A tryptophan near the start of the target chain marks one end of this binding site, which runs across patches of nonpolar side chains interspersed with charged ones. The target is the small ribosomal subunit protein uS19c from the CS clade, and the binder is a 63-residue minibinder with three helices. All structures and outcomes here are computed predictions, and none comes from an experiment.

Target sequence: MPRSIWKGPYVAVNLLQDVVALARKHPEWWNKGRFQGQKAPEVINTYSRASVILPDFLSCRFGIHNGKSFVNIEVQEAMVGHRLGEFAPTKGTPQHKVKDAGTNKKKINPKTGKS

Starting binder: MSKRTRRLLAYLIMAGGPSMYRRYRRFLDRMIERNAGNPDKRRFLIEYRRYIEEIYREYLAEQ

Predicted starting complex, target first:
Amino acid sequence: MPRSIWKGPYVAVNLLQDVVALARKHPEWWNKGRFQGQKAPEVINTYSRASVILPDFLSCRFGIHNGKSFVNIEVQEAMVGHRLGEFAPTKGTPQHKVKDAGTNKKKINPKTGKS
Amino acid sequence: MSKRTRRLLAYLIMAGGPSMYRRYRRFLDRMIERNAGNPDKRRFLIEYRRYIEEIYREYLAEQ
């Protein structure tokens, strides 16, 4: 495969679809307000912790799932280039063979998110 | 990036027309300069700028 062709950063299709929907619903914000530092009028909830934060997402508000709930963030320039999951630390106990056997068990997230 | 994902990104970049694309490019250039002290982010932004330029050129060729 040619090494000179960069295929772009990973961004989940459904995440981009939600951003497109936001931009269509609020065109004055998308075309103007976000360049002036106005935060997004709506939060986009997502499970896509592996998606890279694009410069296009500046001032967007994301609810990032951490295994139990959605952690709201507003995208700032410092976050661009990082993955969404870096800003929503996972919640849960480590999964191991020693967890309780045979009794009822509190909610335990079976895994951490990927970094 | 999948072809569908590229089309969605093209929409975001191009929805405001050529003048908005040029404004976005200037915005991106300034972000690159503000991040001169962060080599990894600067490198990401430069590669991303080349990537969106390619998408824009593909869009123009299809018009």

At the outset, binder helix 1 lies against target L16, V20 and W30. Helix 2 runs past target F35, P55, D56 and E77, while helix 3 covers target W6, P9 and V80. Each variant is built on the running best and compared with it, beginning with this design.

The variant S2V/L12Y/R34H is a poorer predicted binder. In helix 1, L12 nestles against target V19, V20 and W30, whereas tyrosine keeps only V20. In helix 2, histidine gives up the salt bridge from binder R34 to target E77. The valine at loop position 2 only grazes the target, and neighbouring M1 loses its hold on target K7 and P9. Any of these losses could contribute.

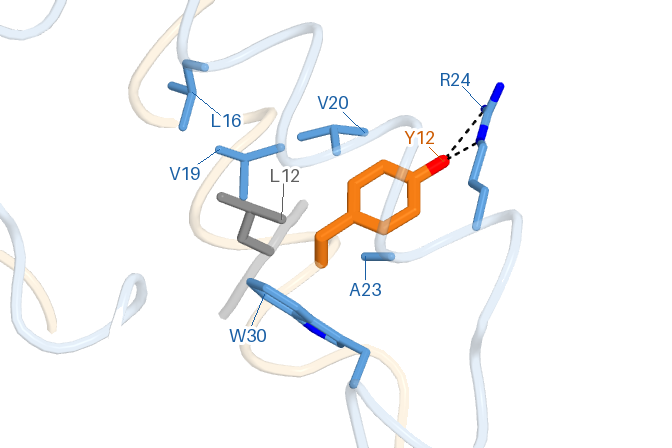
L12Y is shown with the old side chain in gray, the new one in orange and target residues, including V19, V20 and W30, in blue. In every panel, a dashed line is a polar contact in that particular model; the discussion ignores those that don't recur across predictions.

M20S/R34N/F44L is predicted to destabilize the complex. Serine 20 exchanges packing against target N31 for a hydrogen bond, and asparagine 34 cannot sustain the salt bridge to target E77. In helix 3, the F44 ring sits among target P9, V52, V80 and G81, where leucine finds no lasting contact. The new hydrogen bond apparently does not cover the losses.

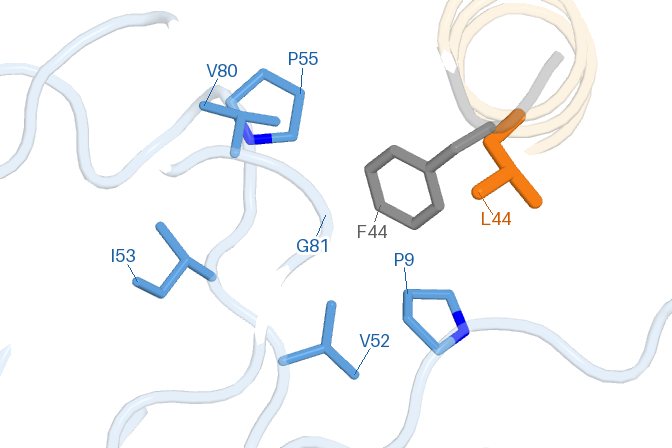
F44L is shown near target P9, V52, V80 and G81.

L9G, in helix 1, gives a poorer predicted binder. The leucine only brushes target L16, L54 and D56, and glycine loses even that. Binder M1 and Y48 also lose packing against target P9 and D56, respectively. Glycine is flexible and favors helices poorly, so it may loosen the support for other contacts.

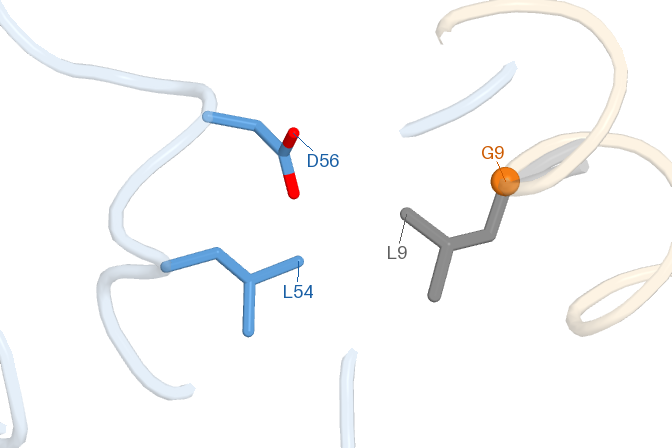
L9G is shown beside target L54 and D56.

With L8H, predicted binding is about the same. This helix 1 leucine rests against target L16, Q17 and V20. Histidine keeps the first two and trades the valine for a hydrogen bond to Q17, which seems a roughly even exchange. The starting design remains the running best.

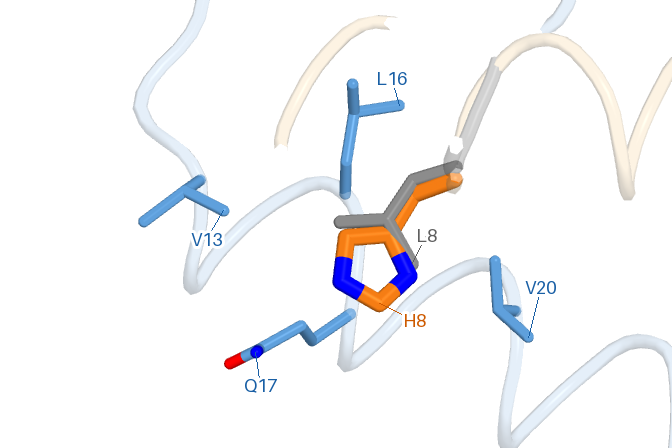
L8H is shown with target V13, L16, Q17 and V20.

L12R/F27T/L28F is predicted to destabilize the complex greatly. Arginine 12 forms a salt bridge with target D56 but leaves target V19 and V20. In helix 2, threonine loses the packing of F27 against target F35 and L58, while phenylalanine 28 meets target P55 as leucine does. Binder Y24 also parts from target F35 and D56 and hydrogen bonds to target R34 instead. A new salt bridge is probably a poor return for so much lost packing.

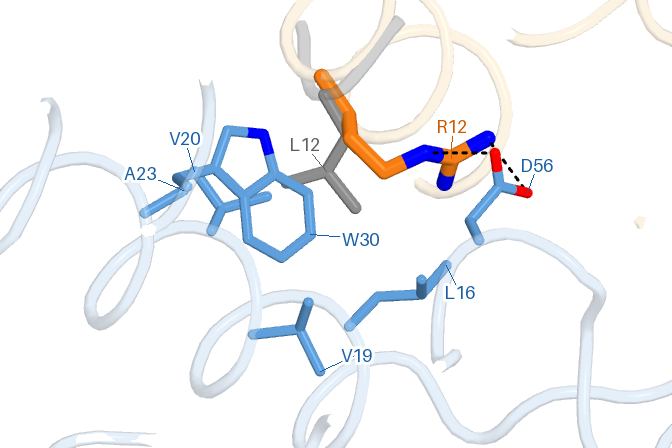
L12R is shown among target V19, V20, W30 and D56.

A15L is predicted to stabilize the complex. Alanine at this helix 1 position makes no lasting contact, but the longer leucine reaches target A23, R24 and W30. Binder Y51 also gains a hydrogen bond to the backbone of target K7. Covering more nonpolar surface appears to outweigh some contacts lost by binder T5, L8 and L12, and A15L is carried forward.

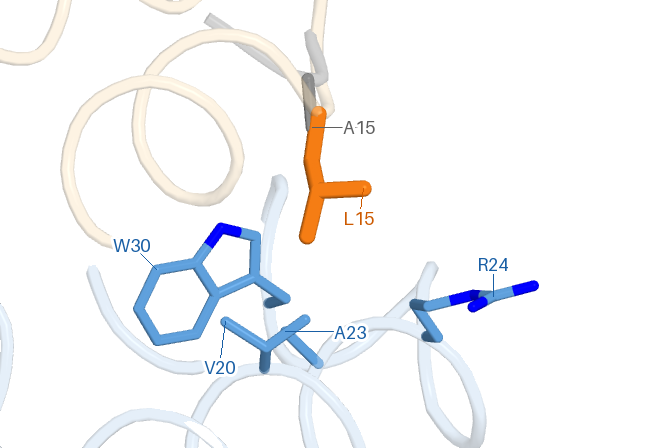
A15L is shown with target V20, A23, R24 and W30.

L15G/F27D/R34M makes a far poorer predicted binder. Glycine removes the packing just gained at position 15. Aspartate 27 loses target L58 and puts a charge against the ring of target F35, while methionine 34 drops the salt bridge to target E77. Each is a plausible cost, though their shares cannot be separated.

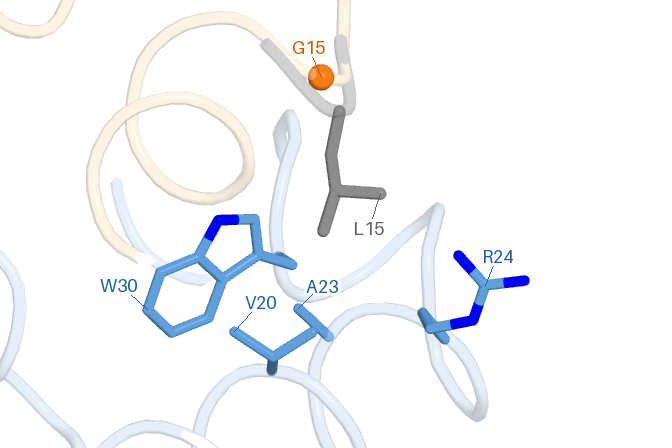
L15G is shown opposite target A23, R24 and W30.

The combination L8F/R34Y/Y51D is predicted to destabilize the complex. Phenylalanine 8 spreads farther than leucine, adding target V13 and V20. In helix 3, aspartate 51 replaces packing along target W6, K7 and G8 with a salt bridge to target R3 and a hydrogen bond to W6. Tyrosine 34 loses the salt bridge to target E77, and binder N35 loses its hydrogen bond there too. The losses may simply exceed the gains.

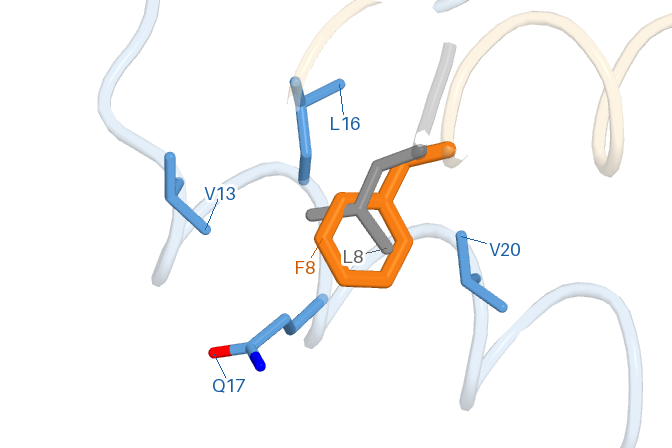
L8F is shown against target V13, L16, Q17 and V20.

Y24M leaves the predicted stability of the complex essentially unchanged. The helix 2 tyrosine hydrogen bonds to target D56. Methionine forgoes that bond but lies against target F35, P55 and D56, so broader packing seems to compensate. The running best keeps its tyrosine.

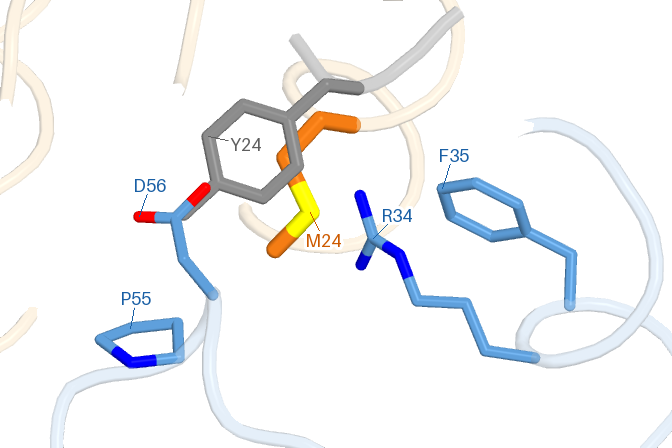
Y24M is shown with target R34, F35, P55 and D56.

M31K yields a poorer predicted binder. Methionine at this helix 2 position touches both P55 and E77 of the target. Lysine gains a salt bridge to the glutamate but loses the proline. Charged groups pay a price for shedding water at an interface, which may explain why the new pair does not make up for the nonpolar contact.

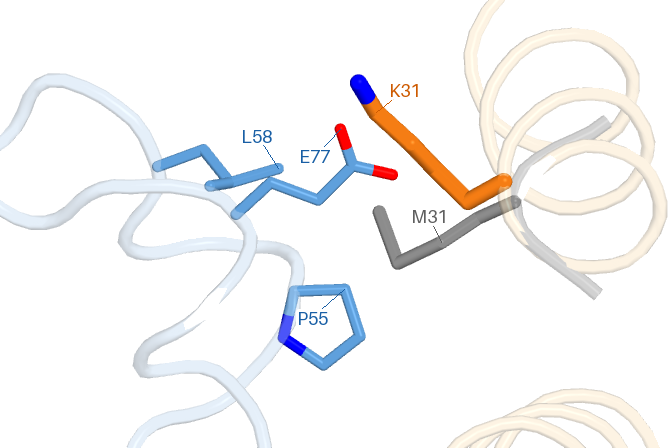
M31K is shown near target P55, L58 and E77.

Y51L produces a better predicted binder. Tyrosine lies along target W6, K7 and G8 and hydrogen bonds to the K7 backbone, whereas leucine touches only W6. The contacts alone do not explain the gain. Leucine may fit more comfortably beside the tryptophan, or its preference for helices may steady helix 3. Y51L joins A15L in the running best.

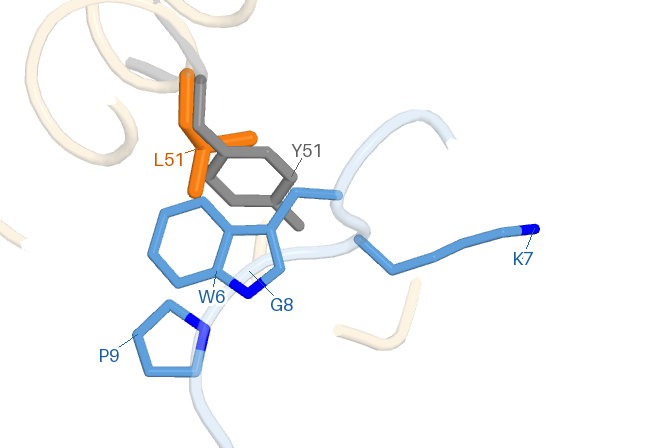
Y51L is shown beside target W6, K7, G8 and P9.

Together, L15Q/E47F/L51F are predicted to destabilize the complex. Glutamine 15 stays against target A23 and hydrogen bonds to its backbone, but lets go of target R24 and W30. Phenylalanine 47 touches target W6 as glutamate does, and phenylalanine 51 extends from there across target K7, G8 and P9. Both the lost packing at 15 and the return of a ring at 51 could be responsible.

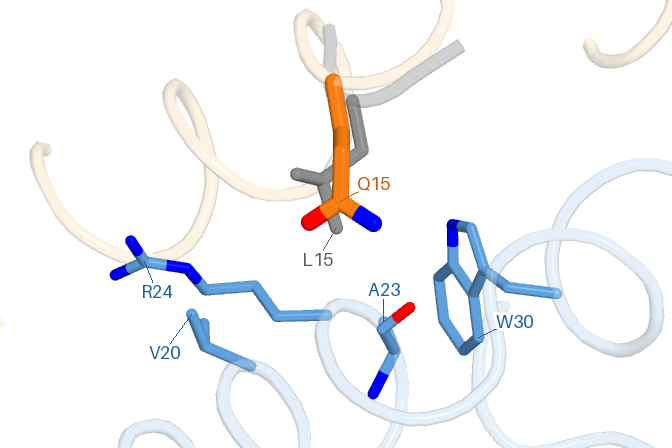
L15Q is shown with target A23, R24 and W30.

L9I makes no appreciable difference to predicted binding. Isoleucine settles against target L16, which leucine only skims, while binder R50 comes close to the similarly charged target R3. These small effects may cancel, and the substitution is not kept.

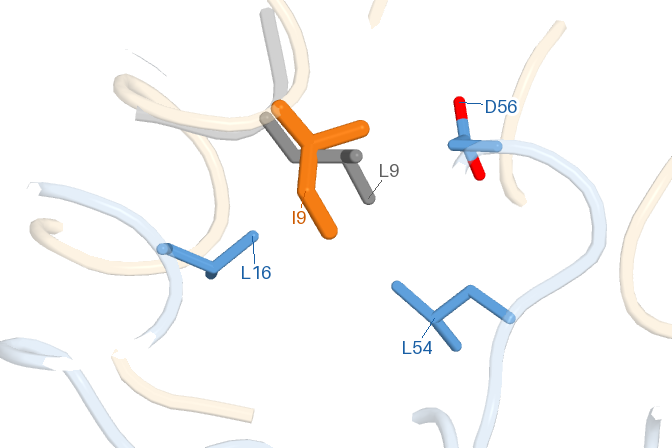
L9I is shown near target L16, L54 and D56.

The L51W variant is a poorer predicted binder. Tryptophan covers target W6 through P9, much more than leucine does, although binder Y48 loses its packing against target D56. Leucine now outperforms both tyrosine and tryptophan in single substitutions, which suggests that a bulky ring suits this position less well even when it touches more of the target.

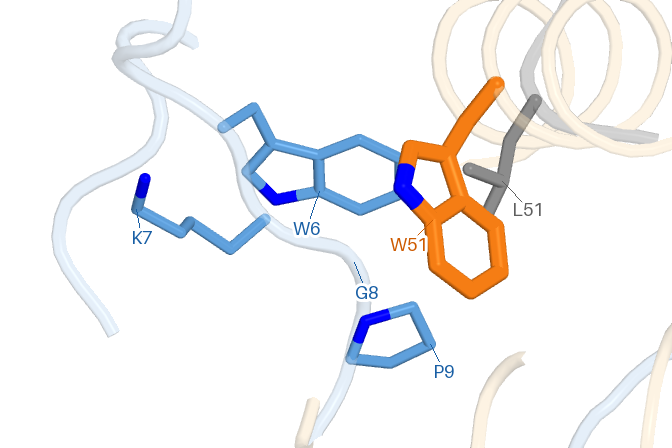
L51W is shown alongside target W6, K7, G8 and P9.

Y11E/Y24M/Y59W is predicted to stabilize the complex. Binder Y11 touches the target in the starting design but has no lasting contact in the running best. Glutamate there lies against target V20 and R24 and forms a salt bridge with the arginine. Methionine 24 trades the hydrogen bond to target D56 for contact with target P55, and position 59 in helix 3 stays off the interface. Since Y24M alone is neutral in an earlier background, Y11E is a likely contributor, but no variant isolates it. All three are carried forward.

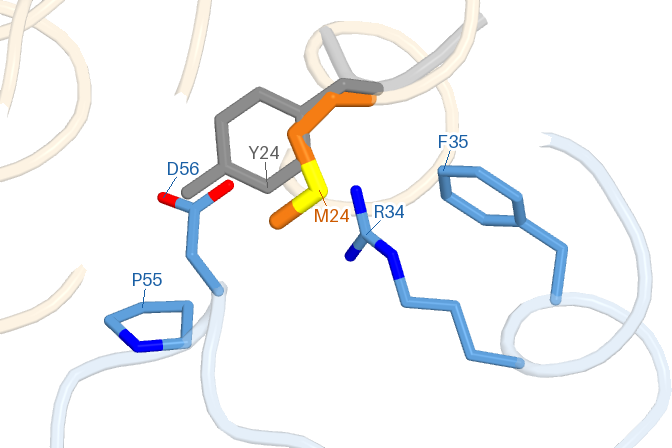
Y24M is shown amid target F35, P55 and D56.

F44L on its own is predicted to destabilize the complex. Here the phenylalanine reaches target W6, P9, V52, P55, V80 and G81, and leucine retains only G81. The broad ring seems to span separate stretches of the target chain that leucine cannot, consistent with the earlier variant containing this substitution. F44 stays.

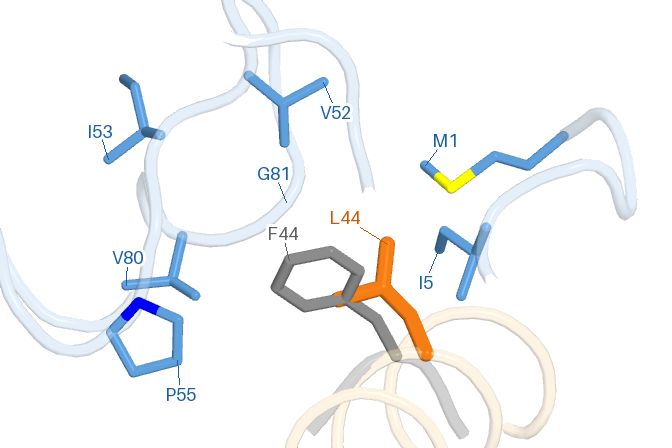
F44L is shown among target V52, P55, V80 and G81.

The best design overall carries Y11E/A15L/Y24M/Y51L/Y59W and is a far better predicted binder than the starting design, with a confidently modelled interface.

Final binder: MSKRTRRLLAELIMLGGPSMYRRMRRFLDRMIERNAGNPDKRRFLIEYRRLIEEIYREWLAEQ

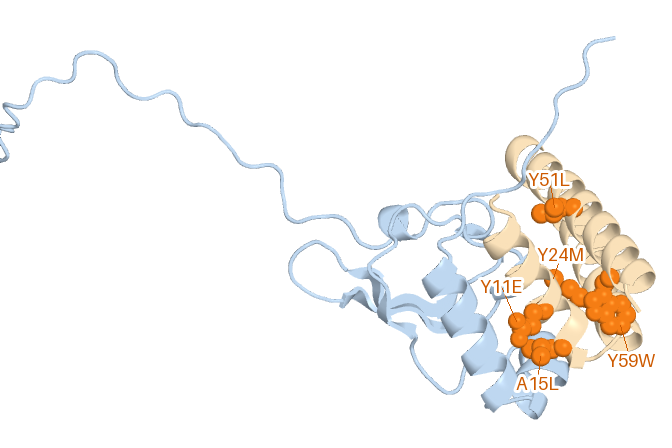
The whole final complex is shown with the target in pale blue, the binder in pale orange and the side chains that differ from the start as orange spheres.

Against this target, the predictions favor nonpolar side chains sized to their surroundings. The clearest evidence is for phenylalanine at binder position 44, leucine at 15 reaching target A23 and R24, and leucine at 51 beside target W6. Methionine is preferred to lysine at 31, next to target P55. Binder L12 and F27 also appear worth keeping for their nonpolar patches, although they are changed only in combinations. There is more latitude at positions 8, 9 and 24, which accept histidine, isoleucine and methionine, respectively.

Around this packing, the favored design pairs binder E11 with target R24 and binder R34 with target E77. Every variant that replaces binder R34 fares worse, though always alongside other substitutions. The predictions argue against glycine in helix 1, large rings at 51, a smaller side chain at 44, and new salt bridges or hydrogen bonds that come at the expense of nonpolar packing at 12, 15 or 31.